The target is a gamma-glutamylcyclotransferase from Braconidae, a family of parasitoid wasps; the sequence may cover just one domain. Its binding site combines helices, loops and nearby strands, with both greasy and charged side chains.

Target sequence: MSTSTKINNKFLYFAYGSNLLAARIRISNPSAEFVDIGRLENYRLDFMGYSKVWDGSPATIISTENSHVWGAIWELSNEHLETLDRQEGVDKGIYLGLYVNVINETGTVYRCRCYQQLKNVDDHVPLTELPEDRRPSLTYLKTMVKGAQDCRLPANYIESLKKIKHNGHGSINIDEMNNAGLEACDITWK

Starting minibinder, 65 residues: MEVLVIERRDPRFGKYITFGIEKGSKLFAYMLDENGEIFPLLLYDKDDEDDNDPIVYERYLKAKS

The two are predicted to dock like this:
Amino acid sequence: MSTSTKINNKFLYFAYGSNLLAARIRISNPSAEFVDIGRLENYRLDFMGYSKVWDGSPATIISTENSHVWGAIWELSNEHLETLDRQEGVDKGIYLGLYVNVINETGTVYRCRCYQQLKNVDDHVPLTELPEDRRPSLTYLKTMVKGAQDCRLPANYIESLKKIKHNGHGSINIDEMNNAGLEACDITWK
Amino acid sequence: MEVLVIERRDPRFGKYITFGIEKGSKLFAYMLDENGEIFPLLLYDKDDEDDNDPIVYERYLKAKS
Repeated sequence: MSTSTKINNKFLYFAYGSNLLAARIRISNPSAEFVDIGRLENYRLDFMGYSKVWDGSPATIISTENSHVWGAIWELSNEHLETLDRQEGVDKGIYLGLYVNVINETGTVYRCRCYQQLKNVDDHVPLTELPEDRRPSLTYLKTMVKGAQDCRLPANYIESLKKIKHNGHGSINIDEMNNAGLEACDITWK
Repeated sequence: MEVLVIERRDPRFGKYITFGIEKGSKLFAYMLDENGEIFPLLLYDKDDEDDNDPIVYERYLKAKS
């Protein structure tokens, strides 16, 4: 067993939801490094379940012929794979870990870890017409859009994200900050 | 209540600030971008075993000291 193998072993992670935002993925993985953007063929972006933290449905991907999902490709240490799986709730049956081929705009293929919600429904609804119990919160959607913009996902894809039907819940940001007294905090940009 | 601020600088993503606020058993984590807009990053509750990520909590507490 080699110590250099454990230290230098890394994996690629494909993020298509809230972990598009660098600040978010780096909370749990502060050394996460951006590699590229990429497109996952024959999957669609969808929203299912309920996240207490987001007060809305979190993102998933579902096998769907002739559809695609854009996302960010992050490099993480192999020693943090179990941490990422736990964050995604793999041991609780919330998300399933899988490996997919993700292709960038110039044809480079990346083999990436990604996560799919374990519970799938066979009810393909346009994302602009999501039923109330399958809507992301406004806060979640804003996080996705910000991350997508920062990573420079394709402009037409970003515009499609902005059109996703949300549940209007954005108060988690403001209410949590107000409840915590942040409005009195003097945070200056330096 | 405490506010922890971590400034990040990144060639691709520019400069941004992350900060956490502790209230009781909860840690609220946020990001402040260059335009002054605030984004939630997570809610961590050390008393809620289902949503507990001790690595996130440790990293925020460590940066505080």

All structures and outcomes here are computer predictions, with nothing measured in the laboratory.

## Variant 1: P11D

Q: What does P11D, in a binder loop, do to the starting design?

A: Predicted binding is greatly improved. Pro11 has no stable target contact, whereas Asp11 forms a salt bridge with the target's Arg26. The binder's Asp10 gives up that same bridge, so the gain may reflect a better placed charge or a reshaped loop. This variant becomes the current lead.

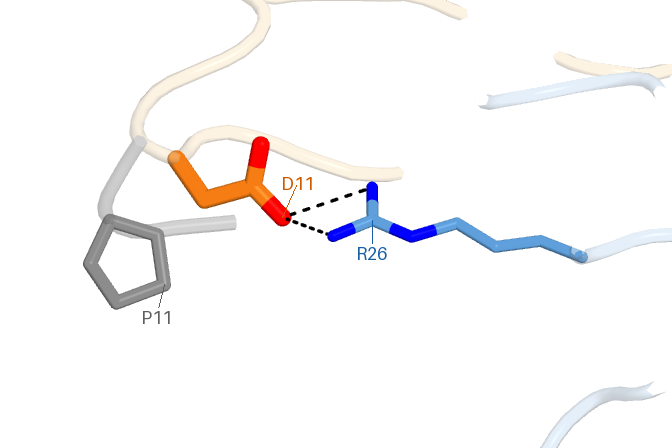
P11D beside target Arg26, with the old side chain gray, the new one orange and target residues blue. Each close-up shows one of several predicted models, with close polar atoms joined by dashes; the text follows the consensus of the predictions, so the two can differ.

## Variant 2: L41F

Q: How does L41F, in the binder's fourth strand, compare with the current lead?

A: It reduces predicted binding. Leu41 nestles against target Ala23, Arg24 and Ile27, and its backbone hydrogen-bonds to Arg24. Phe41 keeps that bond but trades Ile27 for Trp54, suggesting that a flat ring fits less well. Leucine stays.

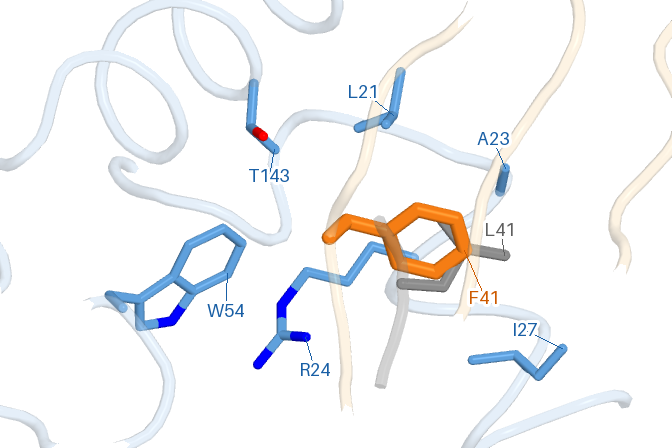
L41F with target Ala23, Arg24, Ile27 and Trp54.

## Variant 3: F13T

Q: What follows from F13T, in a binder loop?

A: Predicted binding is sharply reduced, and the change is dropped. Phe13 lies among target Ala22, Arg26, Phe34, Trp74, Asp150 and Cys151. With Thr13, the binder cannot be placed reliably; a small, polar side chain probably leaves this partly aromatic pocket unfilled.

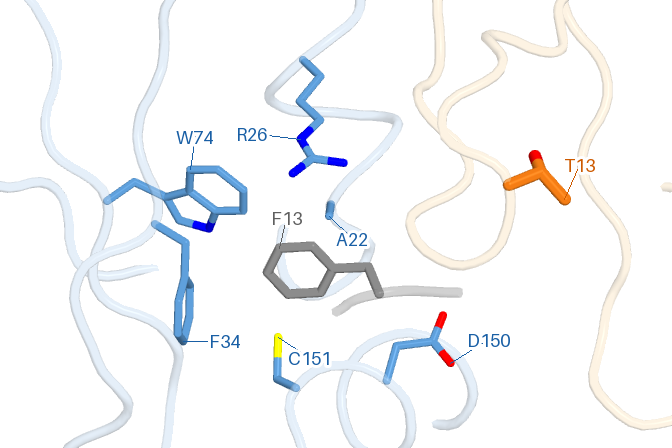
F13T laid onto the earlier design's pose, with target Ala22, Arg26, Phe34, Trp74, Asp150 and Cys151.

## Variant 4: L43H

Q: Does L43H, in the fourth strand, make a difference?

A: Predicted binding is essentially unchanged. Leu43 only grazes target Asn173, while His43 rests against Val53 and Ile172. The added packing brings no evident benefit, and the current lead stands.

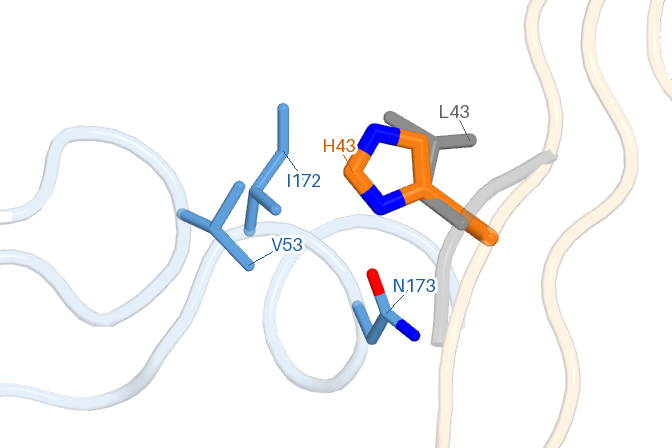
L43H with target Val53, Ile172 and Asn173.

## Variant 5: L41Y

Q: How does the fourth strand respond to L41Y?

A: The variant has greatly reduced predicted binding and is set aside. Tyr41 packs only on target Trp54, losing leucine's contacts with Ala23, Arg24 and Ile27, including the backbone hydrogen bond. A ring tipped with a hydroxyl seems even harder to accommodate than phenylalanine.

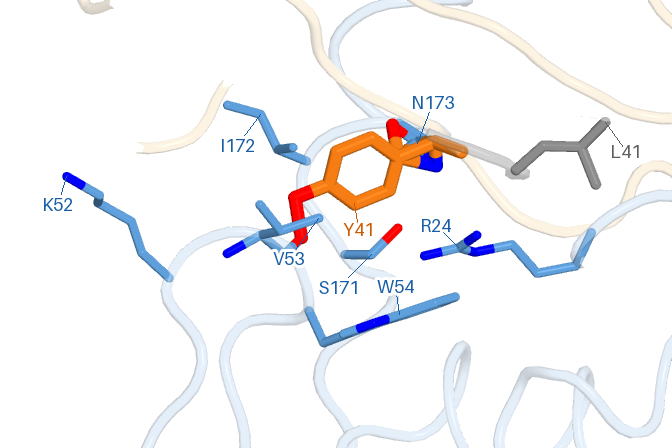
L41Y with target Arg24, Trp54 and neighbouring residues.

## Variant 6: A29V

Q: What comes of A29V, in the binder's third strand?

A: Predicted binding is improved. Ala29 makes no lasting target contact, but the backbone of Val29 hydrogen-bonds to target Asn173. Valine favors strand conformations and may steady this segment, though some packing elsewhere is lost. The current lead now carries P11D+A29V.

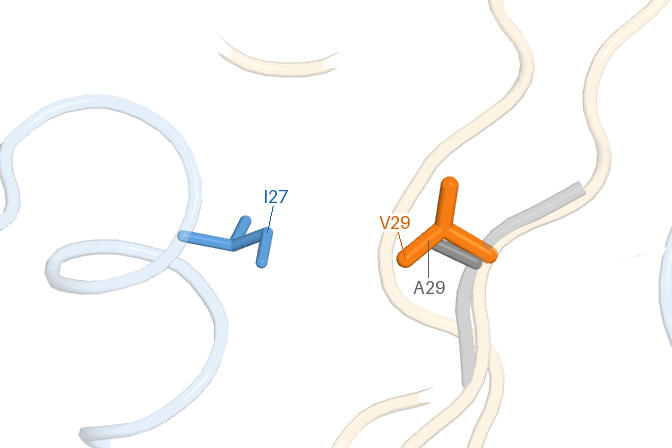
A29V near target Ile27.

## Variant 7: N52E

Q: What is the effect of N52E, in a binder loop?

A: It leaves predicted binding about the same. Asn52 leans on target Arg86; Glu52 adds a salt bridge to it but also sits near target Asp91. Attraction and repulsion may cancel, and asparagine is kept.

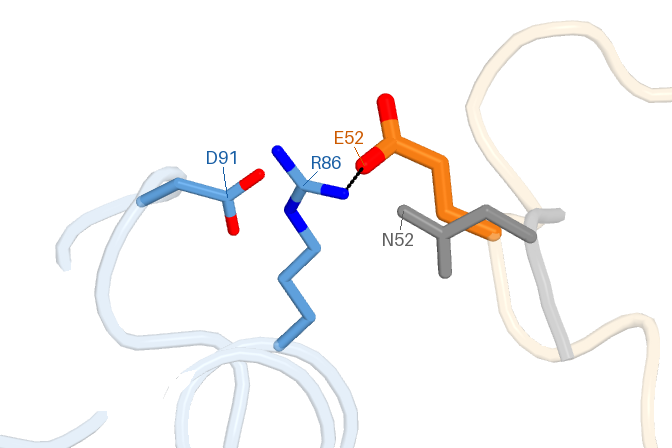
N52E with target Arg86 and Asp91.

## Variant 8: R59D

Q: How does R59D, in the binder's helix, fare?

A: Predicted binding is reduced. Arg59 hydrogen-bonds to the backbone of target Arg26 and Ile27, whereas Asp59 merely brushes Ile27. Aspartate is shorter and cannot donate hydrogen bonds to backbone carbonyls, which likely explains the loss. Arginine remains.

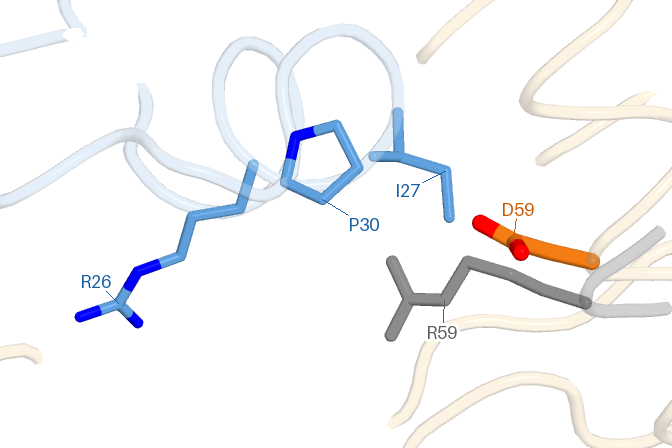
R59D with target Arg26, Ile27 and Pro30.

## Variant 9: T18M

Q: What happens with T18M, in the binder's second strand?

A: The change reduces predicted binding and is discarded. Thr18 scarcely reaches target Ala23 and Ile27, while Met18 packs on both and on Arg26. The binder's Leu41 loses its contact with Ile27, however, so methionine may be crowding a well-placed neighbour.

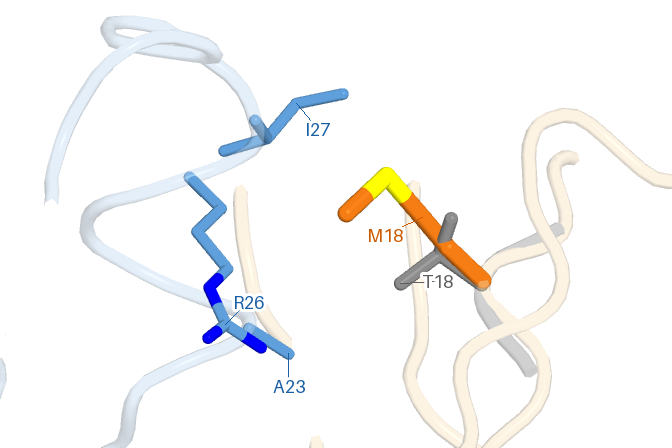
T18M with target Ala23, Arg26 and Ile27.

## Variant 10: L32E

Q: How does L32E, in the third strand, affect the design?

A: Predicted binding is effectively unchanged, so the current lead stays. Leu32 packs on target Ile187; Glu32 only skims Ile187 and Trp189. The binder's Val29 also loses its hydrogen bond to Asn173, suggesting that this bond alone does not explain the benefit of A29V.

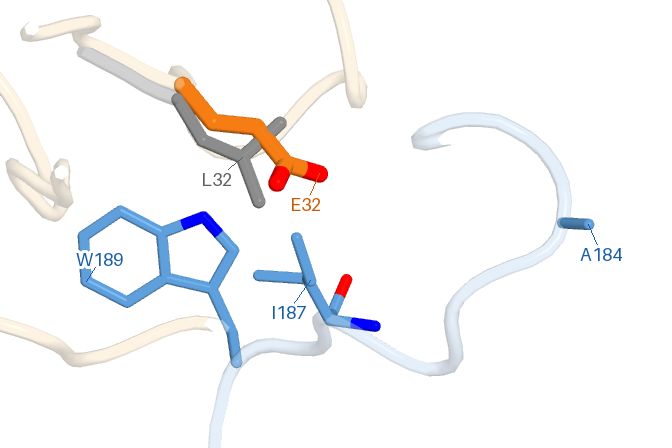
L32E with target Ala184, Ile187 and Trp189.

## Variant 11: L32A

Q: And what about L32A at the same position?

A: Again, predicted binding is about the same. Ala32 gives up the packing on target Ile187 and makes only glancing contact with Trp189. Since both a small and a charged side chain are tolerated, Leu32 probably contributes little, though it is retained.

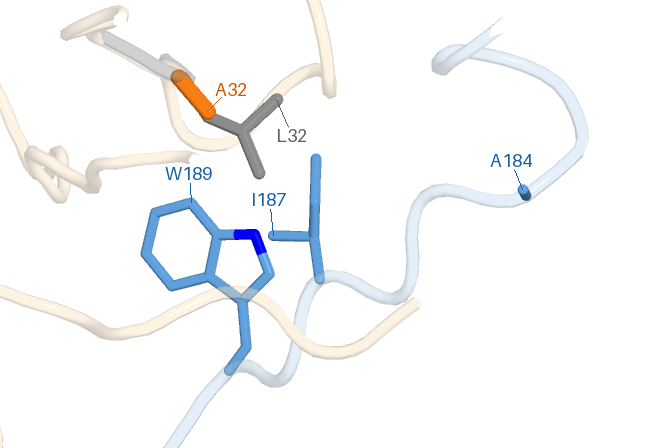
L32A with target Ala184, Ile187 and Trp189.

## Variant 12: K15R

Q: What does K15R do in the second strand?

A: Predicted binding holds steady. Lys15 and Arg15 both lie against target Trp189, and either long, positive side chain seems to suit its ring. The change is not carried forward.

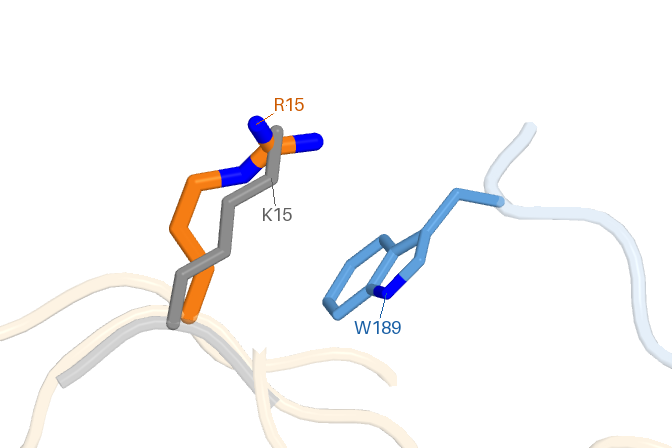
K15R beside target Trp189.

## Variant 13: P40Q

Q: Where does P40Q, in the fourth strand, leave the design?

A: Predicted binding is much as before. Pro40 packs on target Trp54, Thr139, Asn173 and Ile174. Gln40 keeps Trp54 and Thr139, and hydrogen-bonds to the backbone of Val53 and, through its own backbone, to Thr143. These bonds may offset the lost packing. Proline stays.

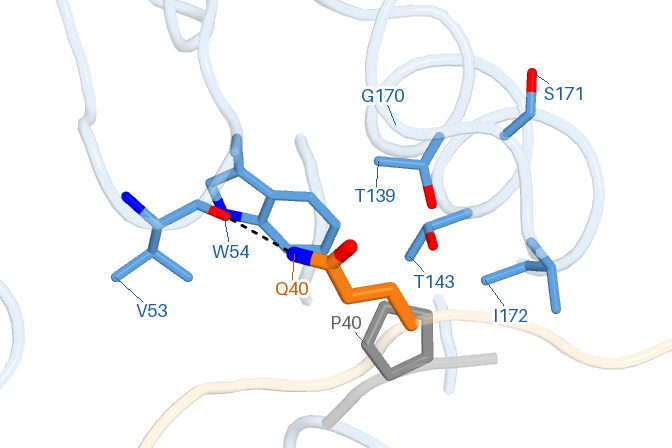
P40Q with target Val53, Trp54, Thr139 and Thr143.

## Variant 14: L41F

Q: How does L41F behave now that the current lead includes A29V?

A: Predicted binding is reduced here too, and the change is rejected. Phe41 touches target Leu21, Arg24, Ile27 and Trp54, but loses Ala23 and the backbone hydrogen bond to Arg24. The ring settles differently this time, yet still appears to fit less well than leucine.

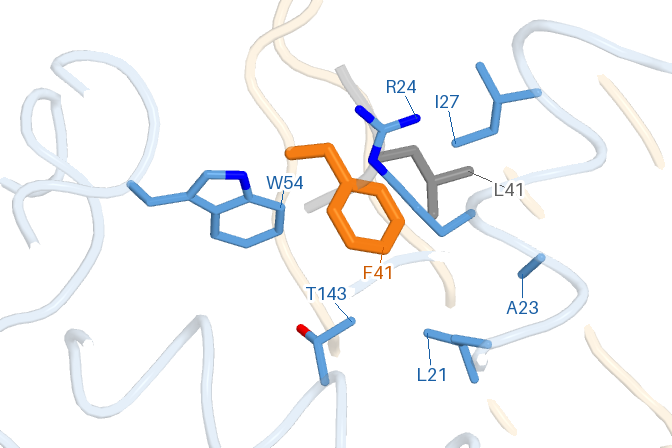
L41F with target Leu21, Ala23, Arg24, Ile27 and Trp54.

## Variant 15: D53N

Q: Does D53N, in a binder loop, alter the picture?

A: It leaves predicted binding essentially unchanged. Asp53 hydrogen-bonds to target Ser28 and Gln87, and Asn53 only to Ser28. Neither the charge nor the Gln87 bond seems essential. The current lead keeps aspartate.

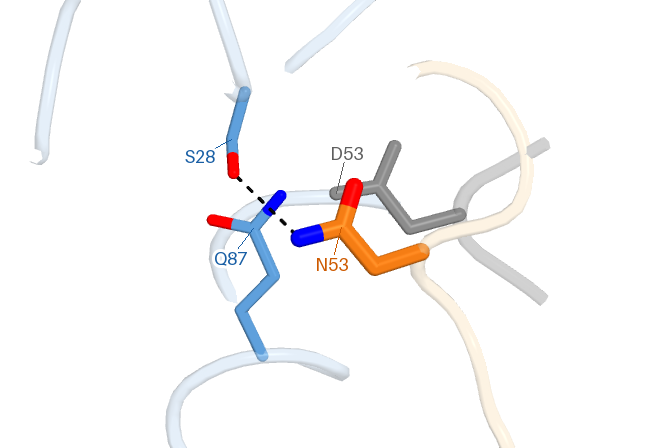
D53N with target Ser28 and Gln87.

## Variant 16: L41V

Q: What does L41V do in the fourth strand?

A: Predicted binding is reduced, so leucine is kept. Val41 preserves the packing on target Ala23, Arg24 and Ile27 and the backbone hydrogen bond, so its contacts do not explain the drop. The shorter side chain may fill the space less snugly, and the binder's Phe39 also loses touch with target Leu21.

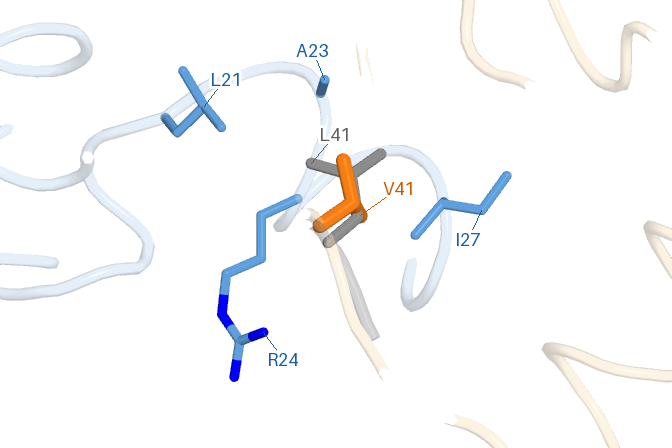
L41V with target Leu21, Ala23, Arg24 and Ile27.

## What this target wants

The best design is P11D+A29V, with predicted binding greatly improved over the start.

Final sequence: MEVLVIERRDDRFGKYITFGIEKGSKLFVYMLDENGEIFPLLLYDKDDEDDNDPIVYERYLKAKS

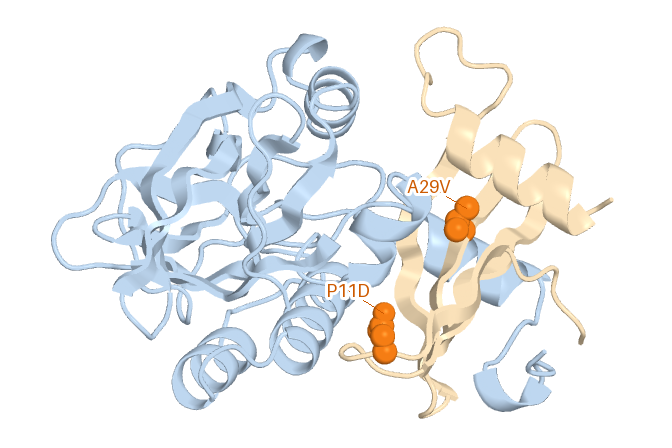
The final complex, with the target pale blue, the binder pale orange and the side chains that differ from the start as orange spheres.

The predictions favor a binder built around the target's Ala22 to Ile27 stretch. That means an aromatic Phe13 in the pocket by target Phe34 and Trp74, an acidic Asp11 facing target Arg26, and Leu41 against target Ala23, Arg24 and Ile27. They also favor Arg59 donating hydrogen bonds to the target's backbone, and the strand-friendly Val29.

Binder positions 15, 32, 40, 43, 52 and 53 tolerate the changes tried, without predicted gain. The predictions argue against a small polar residue at binder position 13, aromatic rings or the shorter valine at 41, aspartate at 59 and methionine at 18. On this surface, fit appears to matter more than simply adding contacts.